# Substitutions in a minibinder against a transglutaminase-like protein

The target was the transglutaminase-like domain-containing protein of Candidatus Caccovicinus merdipullorum.

Target sequence: MPFLYPNQYVNFNADSKTVKKAIEVTKSTSDDLKKVELVYDYTVDTLTYDKVKAANVQSGYVPNVDAVLASKKGICFDYASVMTTMLRSQNIPCKLVVGYTGNVYHAWINVYTPESGWVDGMIFFDGKKWQLMDPTYASSGKKSESIMKYIGDSSNYTAKYAY

Starting binder: SERERIEREMEEIRAEIREELREARRALSSGDLAEAIADAQYLAFLLPVFIYIYKEFVAAVAEEGDDSEAVERELREYRELEREFRELRREL

In silico complex, binder last:
């Protein structure tokens, strides 16, 4: 199954602090959909947007997930990379996706589970259909009804690359 | 009603856009350029969110029996916010 292994943008191993955190966050369940929910909630509730990094980041930036988790701050690429790392470490296929929402260059995730297939831009919220998870704007928007409605609609997103 | 719910959603996101514009202006005037840039990037996301909800509003108005004045009023308010955003970007 592709999208289960580390790469330069999702760089982890068994000793990574982010992997150990994933074990802790998901230990209450063996259900993959529940694990996705727990990792999403953790990511959204733990990270805050790193405005200084966002203003200064240059092309070629590569996330360091343990550093991101230690600082609890990141940009969209960091949010997606942390969540992808945690899910892949739990043997859940997860794409780190880079593309656009409107005119905004952005990063998010797509998740695959045994009860469903890859659905572009969507993961389960209610166990019955895939929805896209945008942990950056879920966190920044503080779960505003308007923002949650927007990010819950995959037609608002255009994928360019998946890692 | 569905129209009233959508109107509350539009007011919610419009208020958020106004608050973010105010924060960006404050950051700019105090010389906090990193904050101002980040606020502008978030505004670039919030404006499409308003348009997304506005499209629902247009559909709801059409179903209730046309109210073109309300549709035009909401679009004018959006264009004012978009103009303020363009002015902010020009200063950055």
């Amino acid at each position: 199954m592709p999208f289960l292994y580390p790469n330069q943008y999702v760089n982890f191993n068994a000793d990574s602090k982010t992997v150990k955190k994933a074990i802790e966050v998901t230990k209450s369940t063996s259900d993959d959909l529940k694990k996705v929910e727990l990792v999403y909630d953790y990511t959204v509730d733990t990270l805050t947007y790193d405005k200084v990094k966002a203003a200064n980041v240059q092309s070629g930036y590569v996330p360091n997930v343990d550093a991101v988790l230690a600082s609890k701050k990141g940009i969209c690429f960091d949010y997606a990379s942390v969540m992808t790392t945690m899910l892949r470490s739990q043997n859940i296929p997860c794409k780190l996706v880079v593309g656009y929402t409107g005119n905004v260059y952005h990063a998010w995730i797509n998740v695959y589970t045994p009860e469903s297939g890859w659905v572009d831009g969507m993961i389960f919220f209610d166990g019955k259909k895939w929805q896209l998870m945008d942990p950056t704007y879920a966190s920044s928007g503080k779960k505003s009804e308007s923002i949650m409605k927007y990010i819950g609609d995959s037609s608002n997103y255009t994928a360019k690359y998946a890692y | 009603s569905e129209r009233e719910r959508i109107e509350r959603e539009m007011e919610e996101i419009r208020a958020e856009i106004r608050e973010e514009l105010r924060e960006a202006r404050r950051a700019l005037s105090s010389g906090d350029l990193a904050e101002a840039i980040a606020d502008a990037q978030y505004l670039a996301f919030l404006l499409p969110v308003f348009i997304y909800i506005y499209k629902e509003f247009v559909a709801a108005v059409a179903e209730e029996g046309d109210d073109s004045e309300a549709v035009e009023r909401e679009l004018r308010e959006y264009r004012e916010l978009e103009r303020e955003f363009r002015e902010l970007r020009r200063e950055l």

All structures and binding changes came from computational predictions of each variant's interface, and none was measured.

## E12I/F45S

The E12I/F45S variant was predicted to bind far worse than the starting design. Binder E12 had hydrogen-bonded to target S144 and S146, while binder F45, in helix 2, had nestled among target Y137, I147, Y150 and I151. The variant could not be placed reliably on the target. Losing either the carboxylate or the aromatic ring could have been responsible.

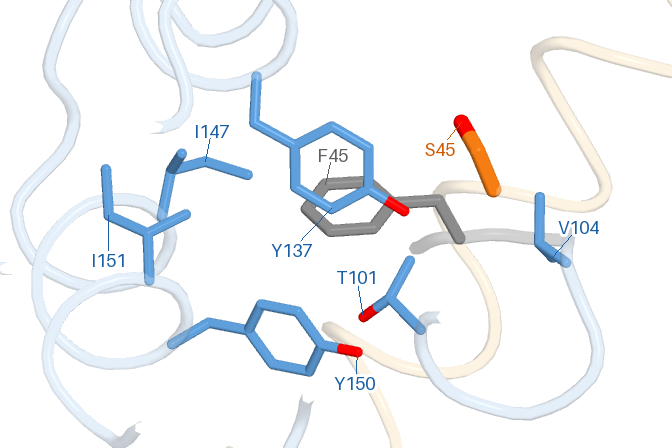
F45S is shown near target Y137, I147, Y150 and I151, with the old side chain gray, the new one orange and target residues blue. Each close-up shows one of several predicted models, with close polar atoms joined by dashes; the text counts only contacts that most of the models share.

## E35I/Q41E

After E35I/Q41E, modelled binding was much as before, and the starting design was kept. Binder I35 still lay against target K51 but could not form glutamate's salt bridge. Binder residue 41 traded glancing contacts with target Y49 and A54 for one with V104. The bridge seemed dispensable, perhaps because binder D39 also paired with that lysine.

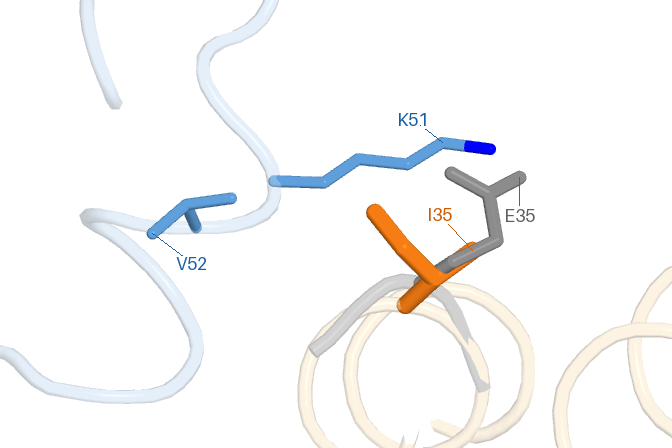
E35I is shown beside target K51 and V52.

## E12K/A44Y/F45Y

Predicted engagement of the target by E12K/A44Y/F45Y waned sharply relative to the start, and no dependable binding arrangement emerged. Lysine reversed the charge of a side chain that had accepted hydrogen bonds from target S144 and S146. The tyrosines added bulk where binder A44 had grazed target V104 and a hydroxyl where binder F45 had met hydrophobic residues. Their separate effects were unresolved.

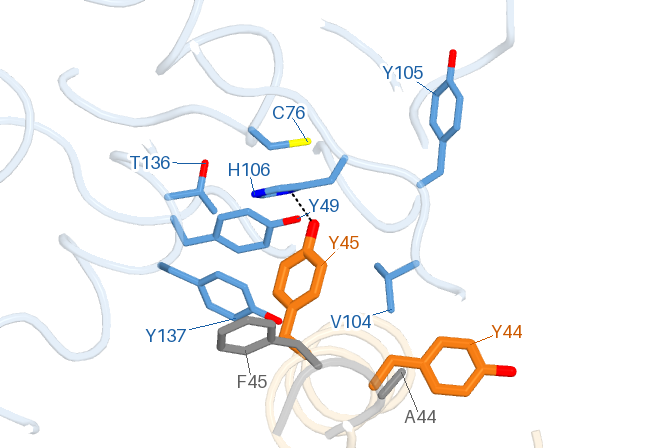
A44Y and F45Y are shown with target V104, H106 and Y137.

## I13H/A38L

With I13H/A38L, computed recognition of the target deteriorated greatly. Binder residue 13 moved from target S146 to I147, and binder residue 38 from target K51 to Y49. The binder shifted as a whole: its R5 gained a salt bridge to target E145, but its E9 lost bonds to target S146 and K149, and its E12 lost one to target S144. The new side chains may not have fitted the original orientation.

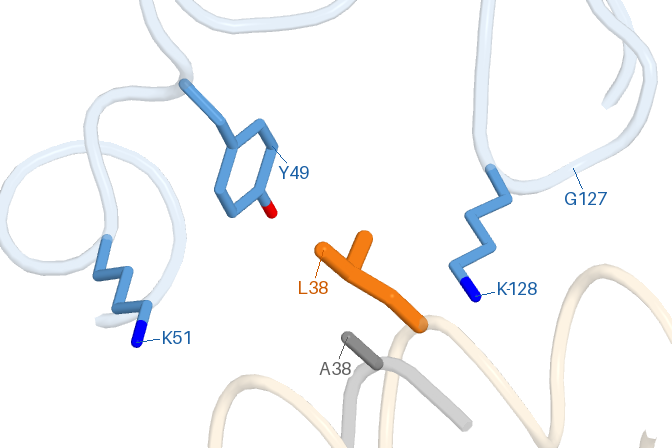
A38L is shown near target Y49 and K51.

## P48N/F85Y

P48N/F85Y was a predicted improvement and became the best design so far. Binder P48 had only brushed target Y150. Asparagine rested against that ring and hydrogen-bonded to target N103 and the backbone of T101. Binder residue 85, in helix 3, made no consistent target contact in either form. N48 was thus the more plausible contributor, and removing proline may also have steadied helix 2, though neither substitution was tried alone.

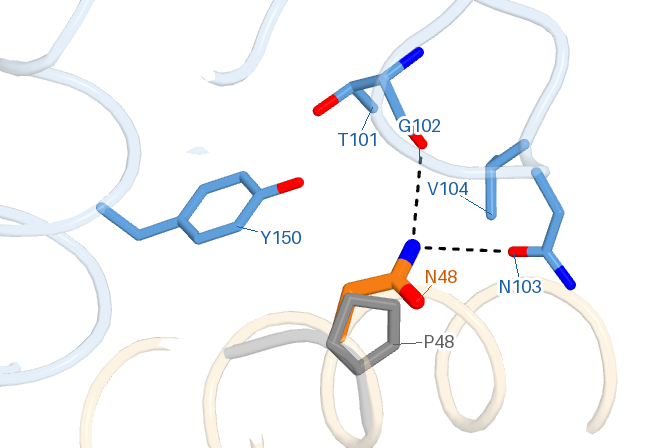
P48N is shown with target T101, N103 and Y150.

## Y42W/Y52V/E56Q

The Y42W/Y52V/E56Q variant was expected to bind less strongly than the best design so far. Binder W42 kept its contacts with target Y137 and S140 and added I147. Binder Y52 had spanned target K149, Y150, D153 and N156, hydrogen-bonding to D153, whereas valine reached only Y150. Binder Q56 lacked glutamate's salt bridge to target K149, and some helix 1 hydrogen bonds disappeared. The smaller footprint at position 52 was one plausible cause.

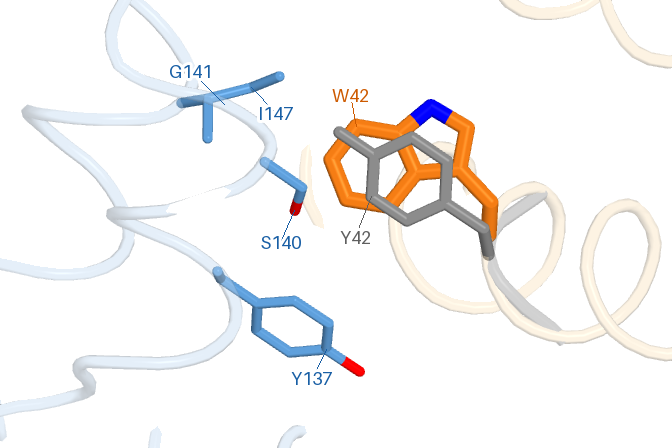
Y42W is shown against target Y137, S140 and I147.

## E16D/F45Y

The E16D/F45Y variant bound far worse in the prediction. Binder E16 had hydrogen-bonded to target S144, which the shorter aspartate apparently could not reach, and binder E12 lost its hold on that serine too. Binder Y45 retained target I147 and Y150 but exchanged Y137 and I151 for D126. A hydroxyl may have suited this hydrophobic patch poorly, although F45Y was never tested by itself.

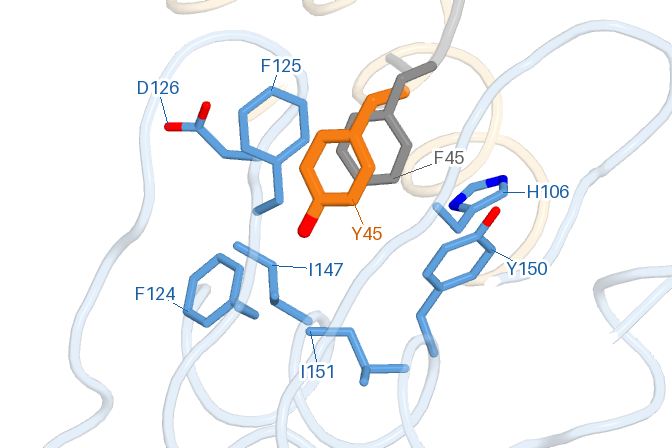
F45Y is shown among target D126, I147, Y150 and I151.

## F45M/N48A

After F45M/N48A, the binder was predicted to hold on far more loosely. Binder M45 touched target Y137 and Y150 but no longer I147 or I151. Binder A48 stayed against target Y150 without the hydrogen bonds to T101 and N103, and binder E12 again let go of target S144. Both a less completely filled patch and the missing amide could have mattered.

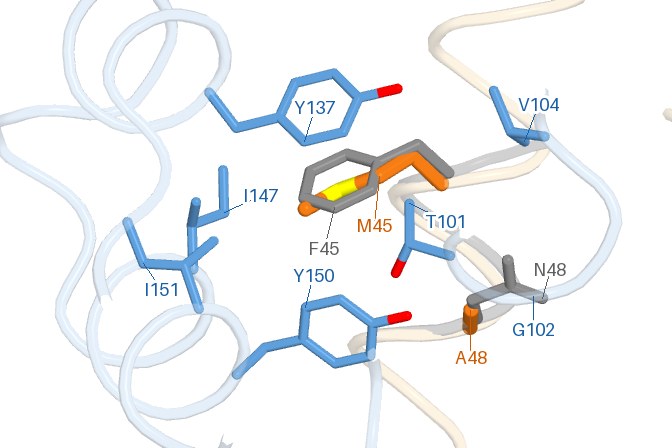
F45M and N48A are shown with target T101, Y137, I147, Y150 and I151.

## A34H/A44L/E56Y

Modelled engagement by the A34H/A44L/E56Y variant waned. Both alanines had only skimmed the target. Binder H34 now lay against target V52, A55 and N56, hydrogen-bonding to the last, and binder L44 met target N103 and V104. Binder Y56 leaned on target K149 in place of a salt bridge. With so much contact gained, the interface did not readily explain the decline.

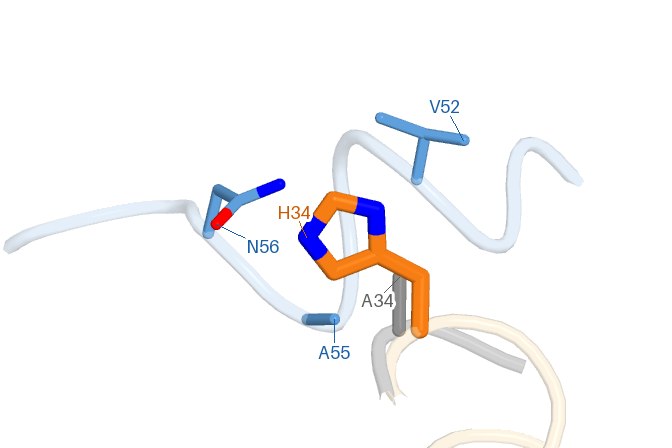
A34H is shown beside target V52, A55 and N56.

## E56Q/D66G

With E56Q/D66G, predicted recognition improved, and both substitutions joined P48N/F85Y in the best design so far. Binder Q56 replaced the salt bridge to target K149 with a hydrogen bond, suggesting that a neutral polar partner sufficed. Binder residue 66 sat in a loop without lasting target contact. Glycine might have eased that turn, so the gain could not be assigned to either change.

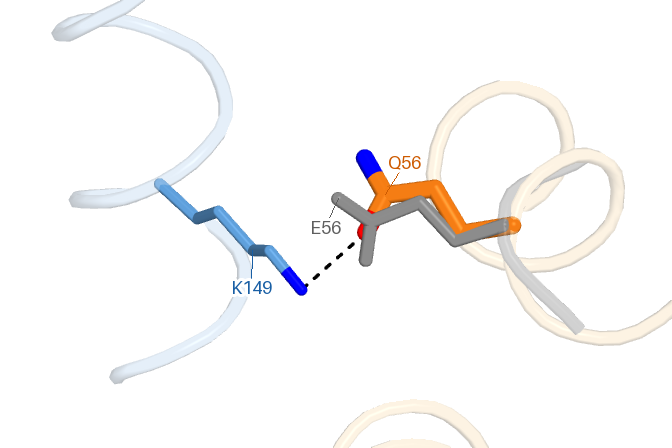
E56Q is shown next to target K149.

## E9Q/Y52I

E9Q/Y52I was a large setback for computed binding. Binder E9 had formed a salt bridge with target K149, and binder Y52 had covered the neighboring surface and hydrogen-bonded to target D153. The new complex was too uncertain to interpret. As with valine earlier, losing tyrosine's ring and hydroxyl was a possible cause.

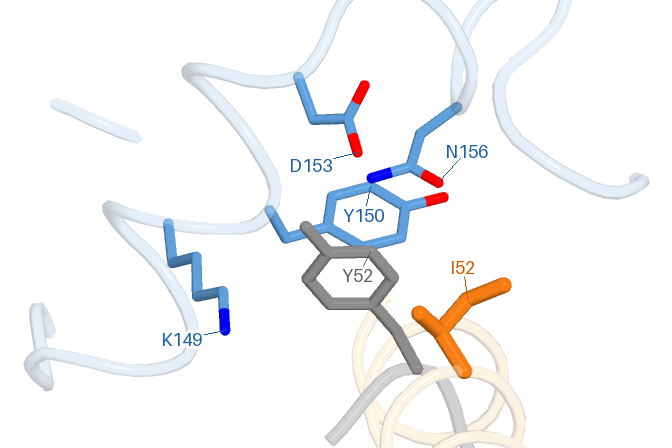
Y52I is shown with target K149, Y150, D153 and N156.

## E23D/L46I

The E23D/L46I variant was predicted to bind less strongly. Binder residue 23 had no stable target contact before or after. Binder L46 had pressed against target I147, which isoleucine only grazed, and binder E12 lost hydrogen bonds to target S144 and E145. Branching closer to the backbone may have spoiled the fit despite similar hydrophobicity.

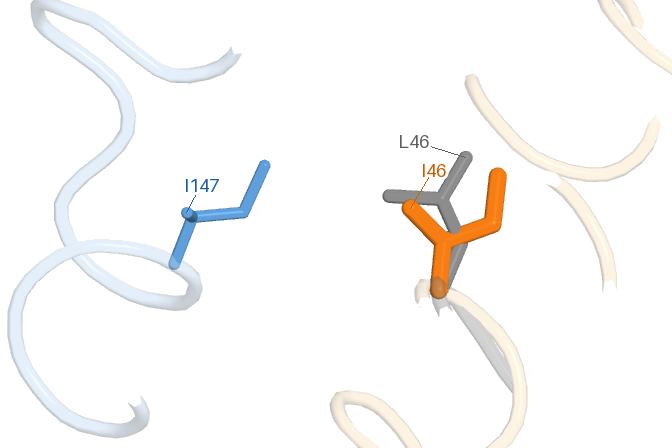
L46I is shown opposite target I147.

## I53L/Q56L

The I53L/Q56L variant was modelled as binding far worse. Binder I53 had rested on target S146, but leucine made only faint contact. Binder L56 could not hydrogen-bond to target K149 and hardly reached it. Binder E12 and Y42 also lost packing against target S144 and S140, respectively, suggesting that the disturbance spread beyond the substituted positions.

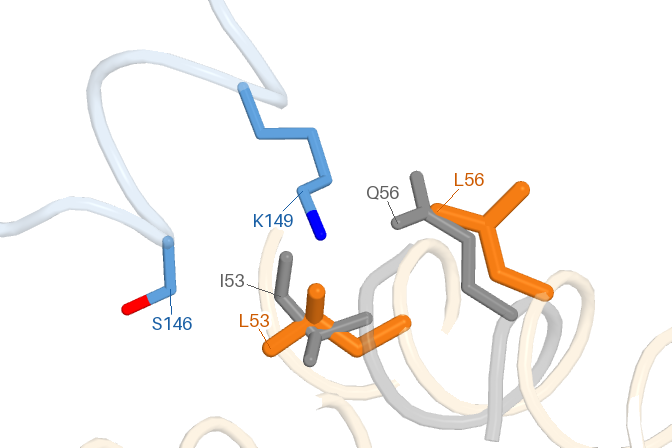
I53L and Q56L are shown near target S146 and K149.

## I6V/E9Q/F57A

After I6V/E9Q/F57A, the binder was expected to bind tighter, and this became the best design so far. Binder E9 had paired with target K149 but also sat near the like-charged E145. Glutamine hydrogen-bonded to and packed against both, keeping the backbone hydrogen bond with target S146. Binder residue 6 still only brushed target K149, and binder residue 57 had no regular contact either way.

Relief of charge repulsion was a reasonable, unproven explanation. The result also suggested that Y52I had been the more damaging half of E9Q/Y52I.

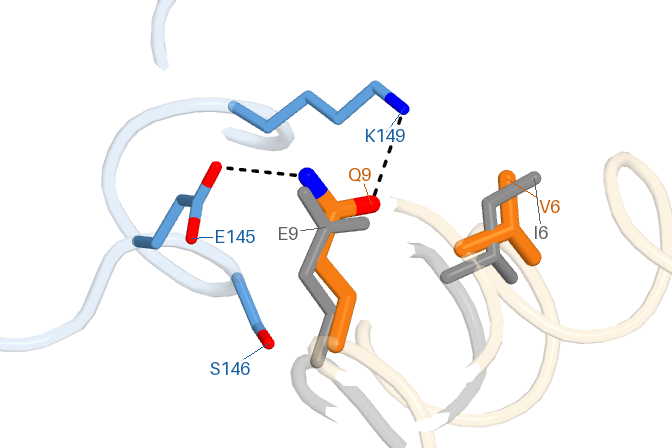
E9Q and I6V are shown with target E145, S146 and K149.

## Q9F/E12D/V49I

Predicted engagement by Q9F/E12D/V49I fell steeply. Binder F9 lay against target K143 and S146 without glutamine's hydrogen bonds. Binder D12 lost the network with target S144, E145 and S146 and merely grazed K142, while binder I49 kept target Y150 but lost S146. The binder shifted and formed new salt bridges, which apparently did not compensate.

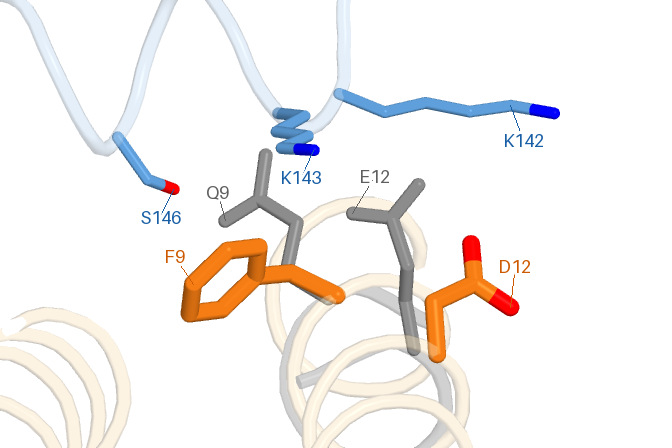
Q9F and E12D are shown near target K142, K143 and S146, with the old binder overlaid on the new pose.

## E16I/E72R

With E16I/E72R, computed recognition continued essentially unaltered, and neither substitution was kept. Binder I16 gave up the hydrogen bond to target S144 and lightly touched S144 and I147. Binder residue 72, in helix 3, remained without a consistent target partner. The lost bond may have been minor, or offset by a new one between binder Y42 and target S140.

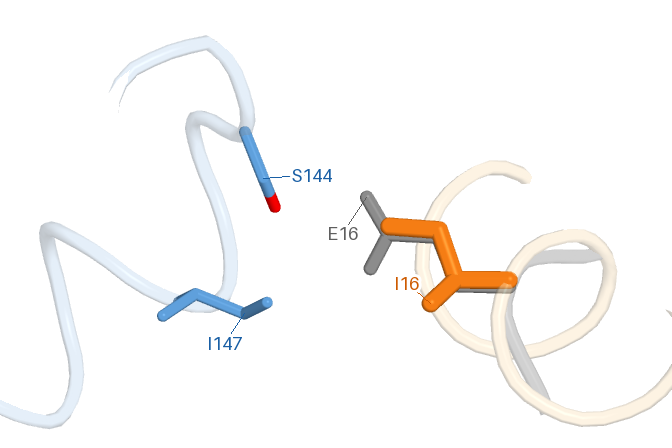
E16I is shown beside target S144 and I147.

## The best design and what the predictions favored

The best design overall carried I6V/E9Q/P48N/E56Q/F57A/D66G/F85Y. It was predicted to bind far better than the start, with a confidently modelled interface.

Final binder: SERERVERQMEEIRAEIREELREARRALSSGDLAEAIADAQYLAFLLNVFIYIYKQAVAAVAEEGGDSEAVERELREYRELEREYRELRREL

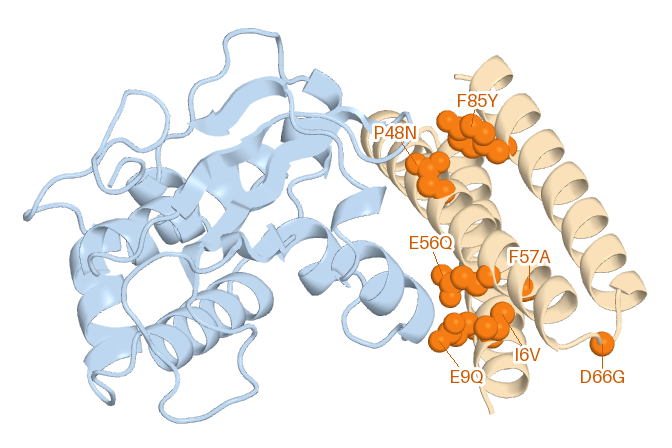
The final complex is shown with the target pale blue, the binder pale orange and side chains that differ from the start as orange spheres.

Because substitutions always came in groups, preferences at single positions remained inferences. On binder helix 2, the predictions favored phenylalanine at 45 against target Y137, I147, Y150 and I151, supported by binder Y42, L46 and V49, with tyrosine at 52 reaching target D153. Binder E35 and D39 paired with target K51, though the charge at 35 appeared optional.

Around that hydrophobic center, they favored hydrogen-bonding side chains: glutamate at binder position 12 for target S144 to S146, asparagine at 48 for target T101 and N103, glutamine at 9 between target E145 and K149, and glutamine at 56 for the same lysine.

The changes to avoid were replacements of binder E12, F45 or Y52, since every design containing one had weaker predicted binding. Designs with hydrophobic residues at 56, or with leucine and isoleucine swapped at 46 or 53, also fared worse, as did those enlarging the alanines at 34, 38 or 44, even where the larger side chains touched more of the target.